The target is aspartate dehydrogenase from Cuneatibacter caecimuris, or possibly one domain of it. The site considered here spans strands, a helical stretch and the adjoining loops, and mixes hydrophobic with charged side chains.

The target sequence is: MFGRRRKDQLKYDPAIQTPVLMISICTGEKTLGFRNKQTGETEQVACIRKDEELKELCRKFGIREEAIKKEW

The binder is a 114-residue nanobody, which starts as: QVQLVESGGGLVQVGGSLRLSCVVSGSNFLYVTIGWYRQAPGKRREMVADISFLESTEYAGSVKGRFTISRDNAKKTSYLQMNNVKPEDTGVYYCRLKLLDGYWGQGTQVTVSS

Predicted complex (target, then binder):
């Protein structure tokens, strides 16, 4: 692994985070976030408009789609 | 702190062009959807265009073919290129990070004159 030491980017760590899909009842908007298992704080990652966007994020972060917790 | 700052507004003649910019700081810009909205006096704020992190775009019917939304992830900036502007395009233009809570800029005025 070369040149990754100083990368400031969003990371997903399944040991400490649970992926959540937060769904607005009012607008139908969906937001993917990473919830810290101990603190309960959720880092919002992306607005999801289409299933293809969710699938791409799952591929990029190594998220099993079935592990995503849906919340309203 | 998340901040969005719009710029590029001003006076433009009918049929002319204008490019708006929205610089975003304090957020994870790479995976967010950025939207542009506008509000004319006496009207509700309406969506103009948005662009996803996959660069999939959506436009209001009233601006299709005339406006183009884009993003530059290295600069954490979204652009709204407004071409062939019409008087009904007059209003305050806002950018928004489309997350659950939503974050808005302060707006930039666009005035189309004949």
């Amino acid at each position: 692994m070369f040149g990754r030491r100083r990368k400031d980017q969003l990371k997903y760590d399944p040991a400490i985070q649970t992926p959540v899909l937060m769904i607005s009842i009012c607008t139908g908007e969906k937001t993917l976030g990473f919830r810290n298992k101990q603190t309960g704080e959720t880092e919002q990652v992306a607005c999801i408009r289409k299933d293809e966007e969710l699938k791409e994020l799952c591929r990029k972060f190594g998220i099993r789609e079935e592990a995503i917790k849906k919340e309203w | 702190q998340v901040q969005l700052v719009e710029s590029g507004g001003g006076l433009v003649q009918v049929g002319g062009s204008l490019r708006l910019s929205c610089v975003v700081s304090g957020s994870n810009f790479l995976y967010v959807t950025i939207g542009w909205y506008r509000q004319a006096p006496g009207k509700r704020r309406e969506m103009v265009a948005d662009i996803s992190f996959l660069e999939s775009t959506e436009y209001a019917g009233s601006v299709k073919g005339r406006f183009t939304i884009s993003r530059d992830n290295a600069k954490k900036t979204s652009y709204l290129q407004m071409n062939n502007v019409k008087p009904e395009d007059t209003g305050v233009y806002y950018c928004r990070l489309k997350l659950l809570d939503g974050y808005w800029g302060q707006g930039t005025q666009v005035t189309v004159s004949s």

Numbering runs sequentially along each chain and follows no antibody scheme. Nothing is measured in the laboratory: all structures and effects come from computational prediction.

Initially, the binder's CDR1 places Y31 against target L57, K60 and F61. CDR2 meets target R49 and the helix around E53, while CDR3 lies along the strands at E29, Q44, A46 and C47. Each variant is compared with the parent sequence, the best design up to that point.

With T33I+L100G, the binder is predicted to bind the target more tightly. Binder T33 only grazes target C47, whereas the more hydrophobic isoleucine packs against C47 and I48. Glycine at 100 exchanges leucine's packing on target M22 and backbone hydrogen bond to Q44 for a backbone bond to T31. Binder Y31 also gains packing on target A46 and a backbone-to-backbone bond with C47. This variant cannot separate the two replacements, and both are carried forward.

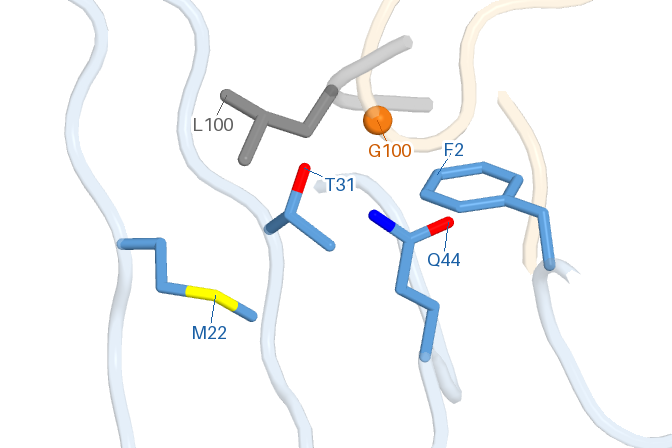
L100G beside target M22, T31 and Q44, with the old side chain gray, the new one orange and target residues blue. Here and below, any dashes link polar atoms that lie close in one sampled model; the text goes by what most predictions agree on, which may be fewer bonds.

Y31R+G100R appears, in the model, to hurt binding severely. No reliable pose emerges, so only the old contacts can be read. Binder Y31 rests on target A46, L57, K60 and F61, a largely nonpolar surface that plausibly suits a ring better than a charge. Arginine also adds bulk at 100, and either change could be responsible.

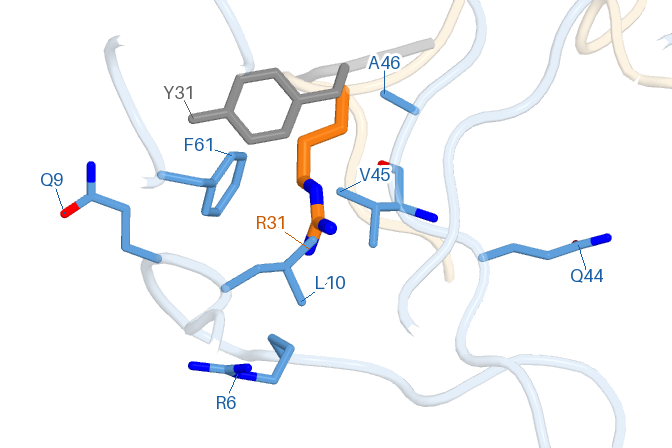
Y31R, laid onto the parent's pose, near target V45, A46 and F61.

Against F53L+K98I, the parent sequence is expected to remain by far the better binder. The variant cannot be placed with confidence. It removes both the ring lying on target E53 and L57 and the lysine forming a salt bridge with target E29, and the two costs cannot be told apart.

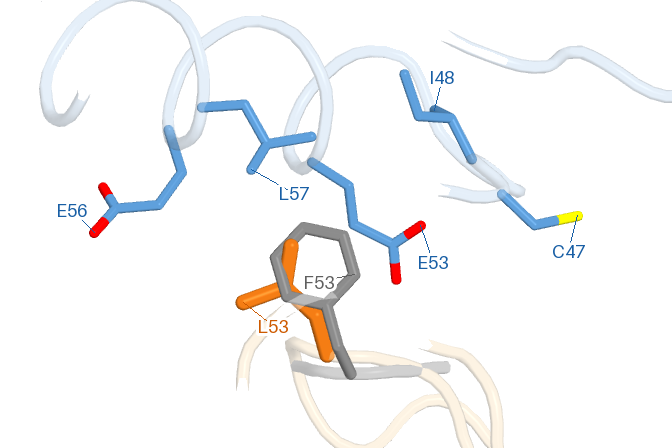
F53L beside target I48, E53 and L57.

The binding prediction for Y31L+L54I is a large loss. Again the pose is uncertain. Leucine may cover less of the target's A46, L57 and F61 patch than tyrosine does, while isoleucine's branch near the backbone may fit poorly where binder L54 meets target E52, E53 and E56.

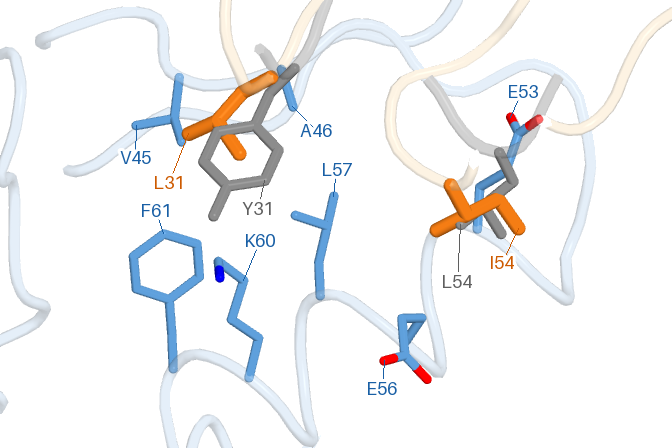
Y31L and L54I with target A46, E53, E56, L57 and F61.

With S56P, the modelled binder may well bind far more weakly. In the parent, binder S56 hydrogen-bonds to target K50 and, through its backbone, to R49. Proline has neither a hydroxyl nor an amide hydrogen, and it restricts the backbone. It may therefore distort this end of CDR2, although no dependable pose is available to confirm this.

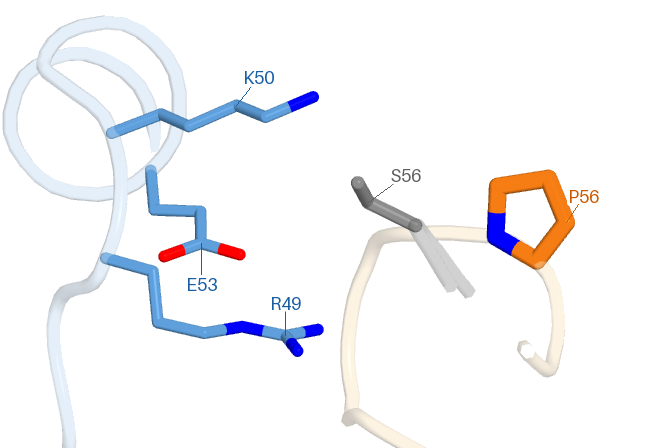
S56P next to target R49, K50 and E53.

K98P+G100L seems, by computation, highly damaging to binding. The parent's K98 pairs with target E29, and its G100 bonds to T31. Removing the charge and stiffening CDR3 at both positions could dislodge the loop, but the model settles on no arrangement, and neither replacement can be singled out.

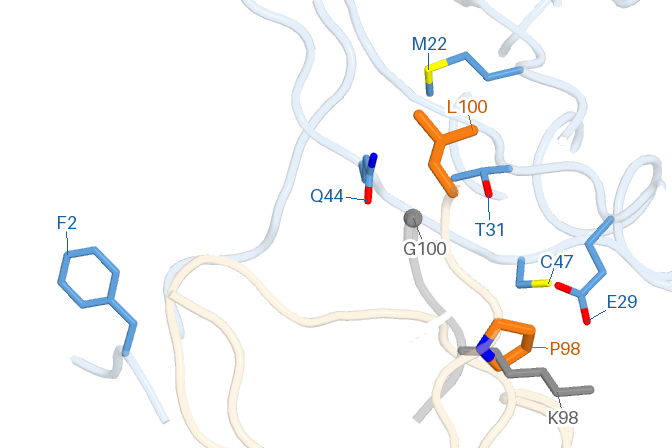
K98P and G100L near target E29, T31 and Q44.

N28K is expected to outperform the parent sequence as a binder. The asparagine only brushes target L10, and the lysine is just as loosely in touch with Q44. Elsewhere, binder I33 gains packing on target R49, and binder R96 loses its salt bridge with E29. These shifts do not clearly explain the gain. N28K joins the parent sequence.

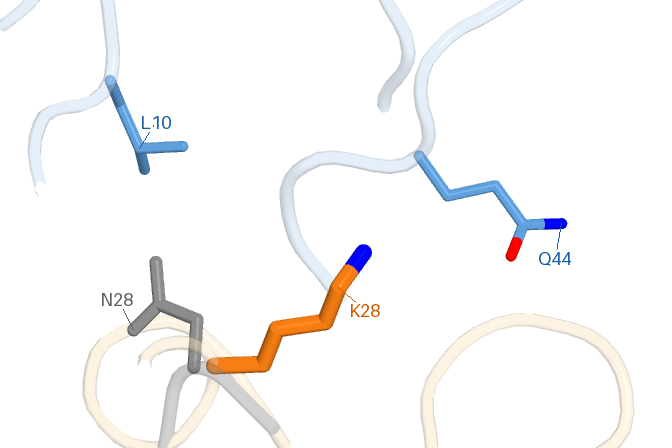
N28K with target L10 and Q44.

The computed effect of I33F on binding is a loss. Phenylalanine keeps target C47 and R49 but trades I48 for E53. The hydrogen bond from binder S52 to target E53 disappears, as does the packing of binder K98 on E29. The ring is probably too large for the space that isoleucine fills, so I33 stays.

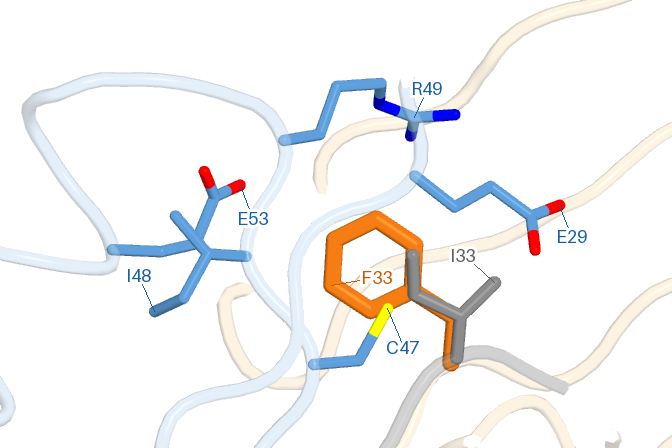
I33F among target C47, I48, R49 and E53.

With F53I+G102D, the binder is predicted to hold the target much less firmly. Isoleucine at 53 still meets target E53 and L57, but both it and binder I33 lose I48. Position 102 makes no lasting contact as either residue. New salt bridges, from binder K28 to target E43 and binder R96 to E29, do not rescue the variant. Poorer packing around I48 may contribute, though an indirect effect of the aspartate cannot be excluded.

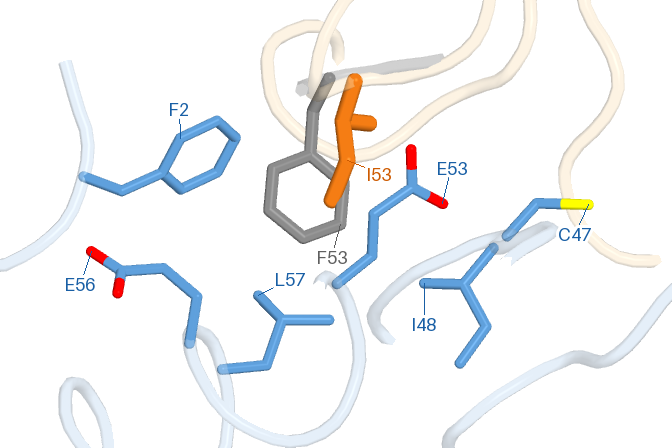
F53I facing target I48, E53 and L57.

F53P seems to matter little for predicted binding. Proline retains target I48 and E53 but gives up L57. New backbone-mediated hydrogen bonds link binder S27, I33 and L54 to target D8, C47 and E53, respectively, while binder S56 loses its bond to K50 and K98 its packing on E29. These changes may cancel, suggesting that an aromatic ring is not essential here. The parent keeps F53.

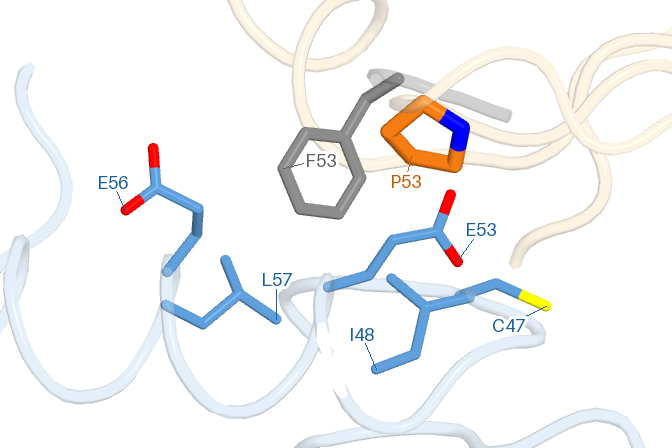
F53P with target I48, E53 and L57.

Set against G100L, the parent sequence is expected to bind far better. Yet the restored leucine packs on target M22 and Q44 and forms a backbone bond to Q44, where glycine only skims T31 and Q44. The contacts thus fail to explain the result. CDR3 may need the backbone freedom of glycine, which would also imply that L100G contributed to the first gain.

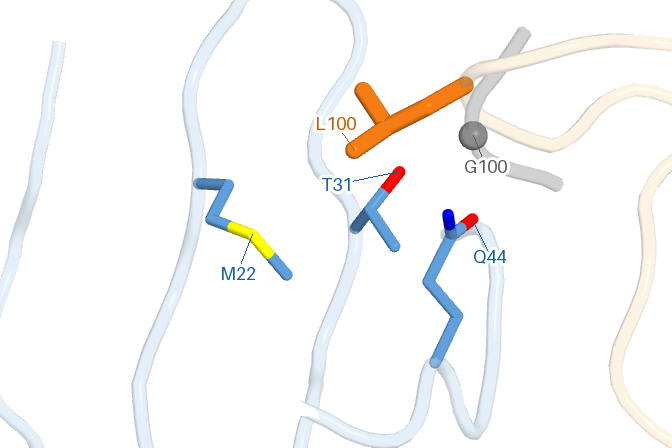
G100L beside target M22, T31 and Q44.

For S52T, the binding prediction is a gain. Threonine preserves the hydrogen bond to target E53 and also packs against that residue, presumably through its added methyl group. Binder F53 now reaches target E56, and G100 forms a backbone bond to Q44. Binder I33 and S56 lose their packing and backbone bond, respectively, to target R49, so neither contact appears indispensable. S52T is carried forward.

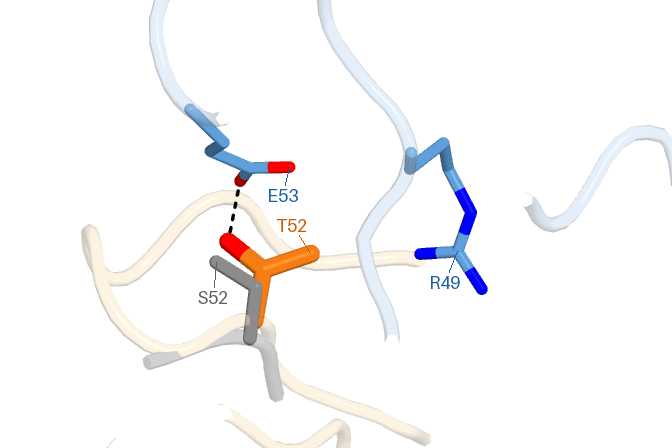
S52T near target R49 and E53.

With G100T, the modelled binder may well bind less tightly. Threonine keeps the backbone bond to target Q44 and hydrogen-bonds to it through the side chain as well. A loss despite this addition again suggests that the loop prefers glycine's flexibility or small size.

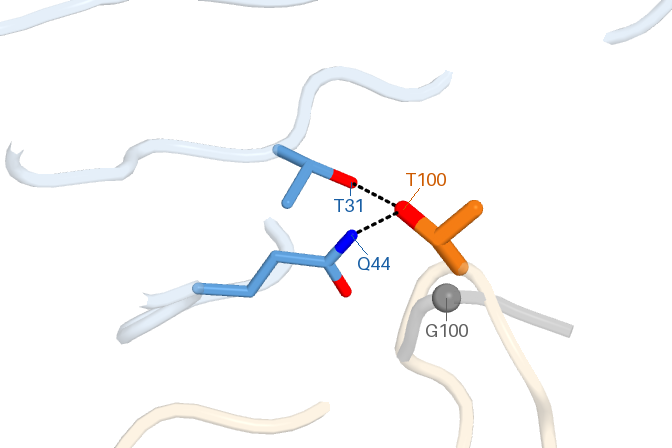
G100T next to target T31 and Q44.

T52E+S56Y appears to weaken binding in the model. Glutamate gains a salt bridge with target R49 and a bond to the K50 backbone, but it replaces the hydrogen bond to E53 with a close approach of like charges. Tyrosine packs on target K50 and E53 without serine's hydrogen bond to K50, and binder E58 loses its packing on R49. Repulsion is a plausible cause, although the tyrosine may share responsibility.

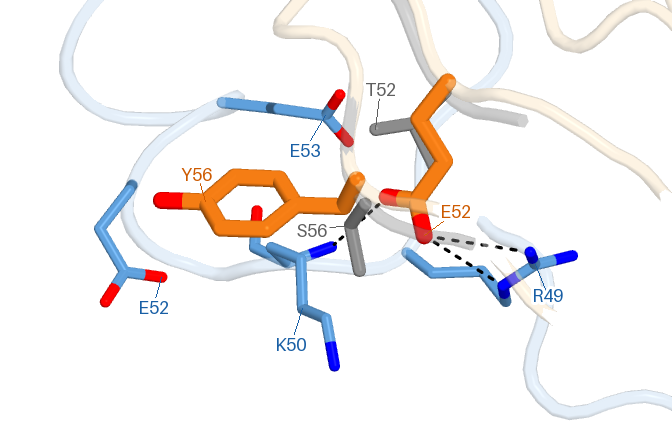
T52E and S56Y with target R49, K50, E52 and E53.

Compared with F53Y, the parent sequence is expected to stay the better binder. Tyrosine keeps target I48, E53 and L57 and adds a hydrogen bond to the E53 backbone, but no longer touches E56. Since proline is tolerated with less packing, that lost contact is a weak explanation. The hydroxyl may instead be awkward to accommodate against the helix.

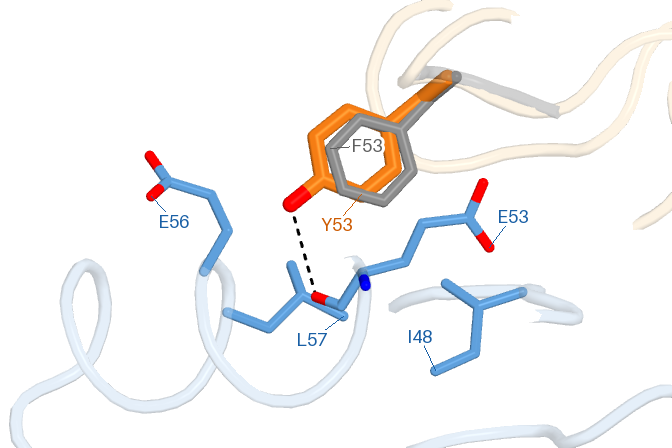
F53Y against target I48, E53, E56 and L57.

The computed effect of G100L, now in the presence of T52, is a large loss. Leucine gives up glycine's backbone bond to target Q44 and makes only glancing contact there. Binder I33 loses target E29, and target E56 passes from binder F53 to L54. Leucine fares poorly both with and without the Q44 bond, which points to loop shape as the likelier cause.

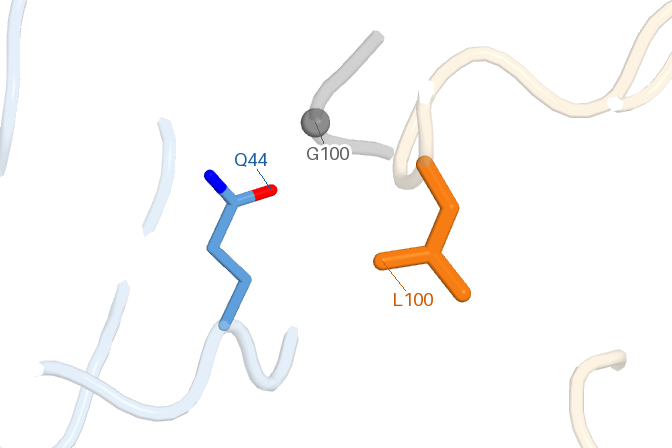
G100L beside target Q44.

The best design overall carries N28K+T33I+S52T+L100G. It is predicted to bind far better than the starting nanobody, although its modelled interface is only moderately confident.

Its sequence is: QVQLVESGGGLVQVGGSLRLSCVVSGSKFLYVIIGWYRQAPGKRREMVADITFLESTEYAGSVKGRFTISRDNAKKTSYLQMNNVKPEDTGVYYCRLKLGDGYWGQGTQVTVSS

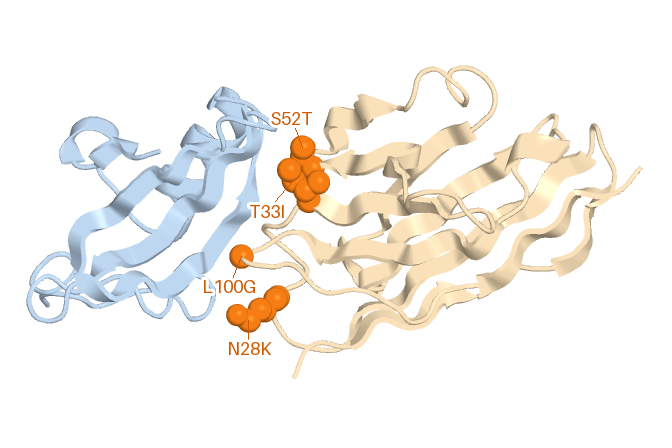
The final complex, with the target pale blue, the binder pale orange and the side chains that differ from the start as orange spheres.

The predictions favor a binder that covers the target's hydrophobic surface with closely fitting side chains. Binder Y31 lies on target A46, L57 and F61 and pairs with the C47 backbone, although its replacements are tested only alongside others. Position 33 suits isoleucine against target C47 and I48. Position 53 suits a nonpolar ring against I48 and the helix, with phenylalanine and proline about equal, and position 52 favors threonine, which both bonds to and packs on target E53.

Around this core, binder L54 rests on target E52 and E53, S56 bonds to K50, and L99 packs on Q44 and A46. Salt bridges join binder D50 to target R49 and binder K98 to target E29. Lysine is favored over asparagine at 28 for unclear reasons, and glycine is preferred to every alternative tried at 100. The predictions argue against phenylalanine at 33, tyrosine at 53, proline at 56 and added bulk at 100, and more tentatively against an acidic residue beside target E53. On this surface, extra contacts alone are a poor guide to predicted binding.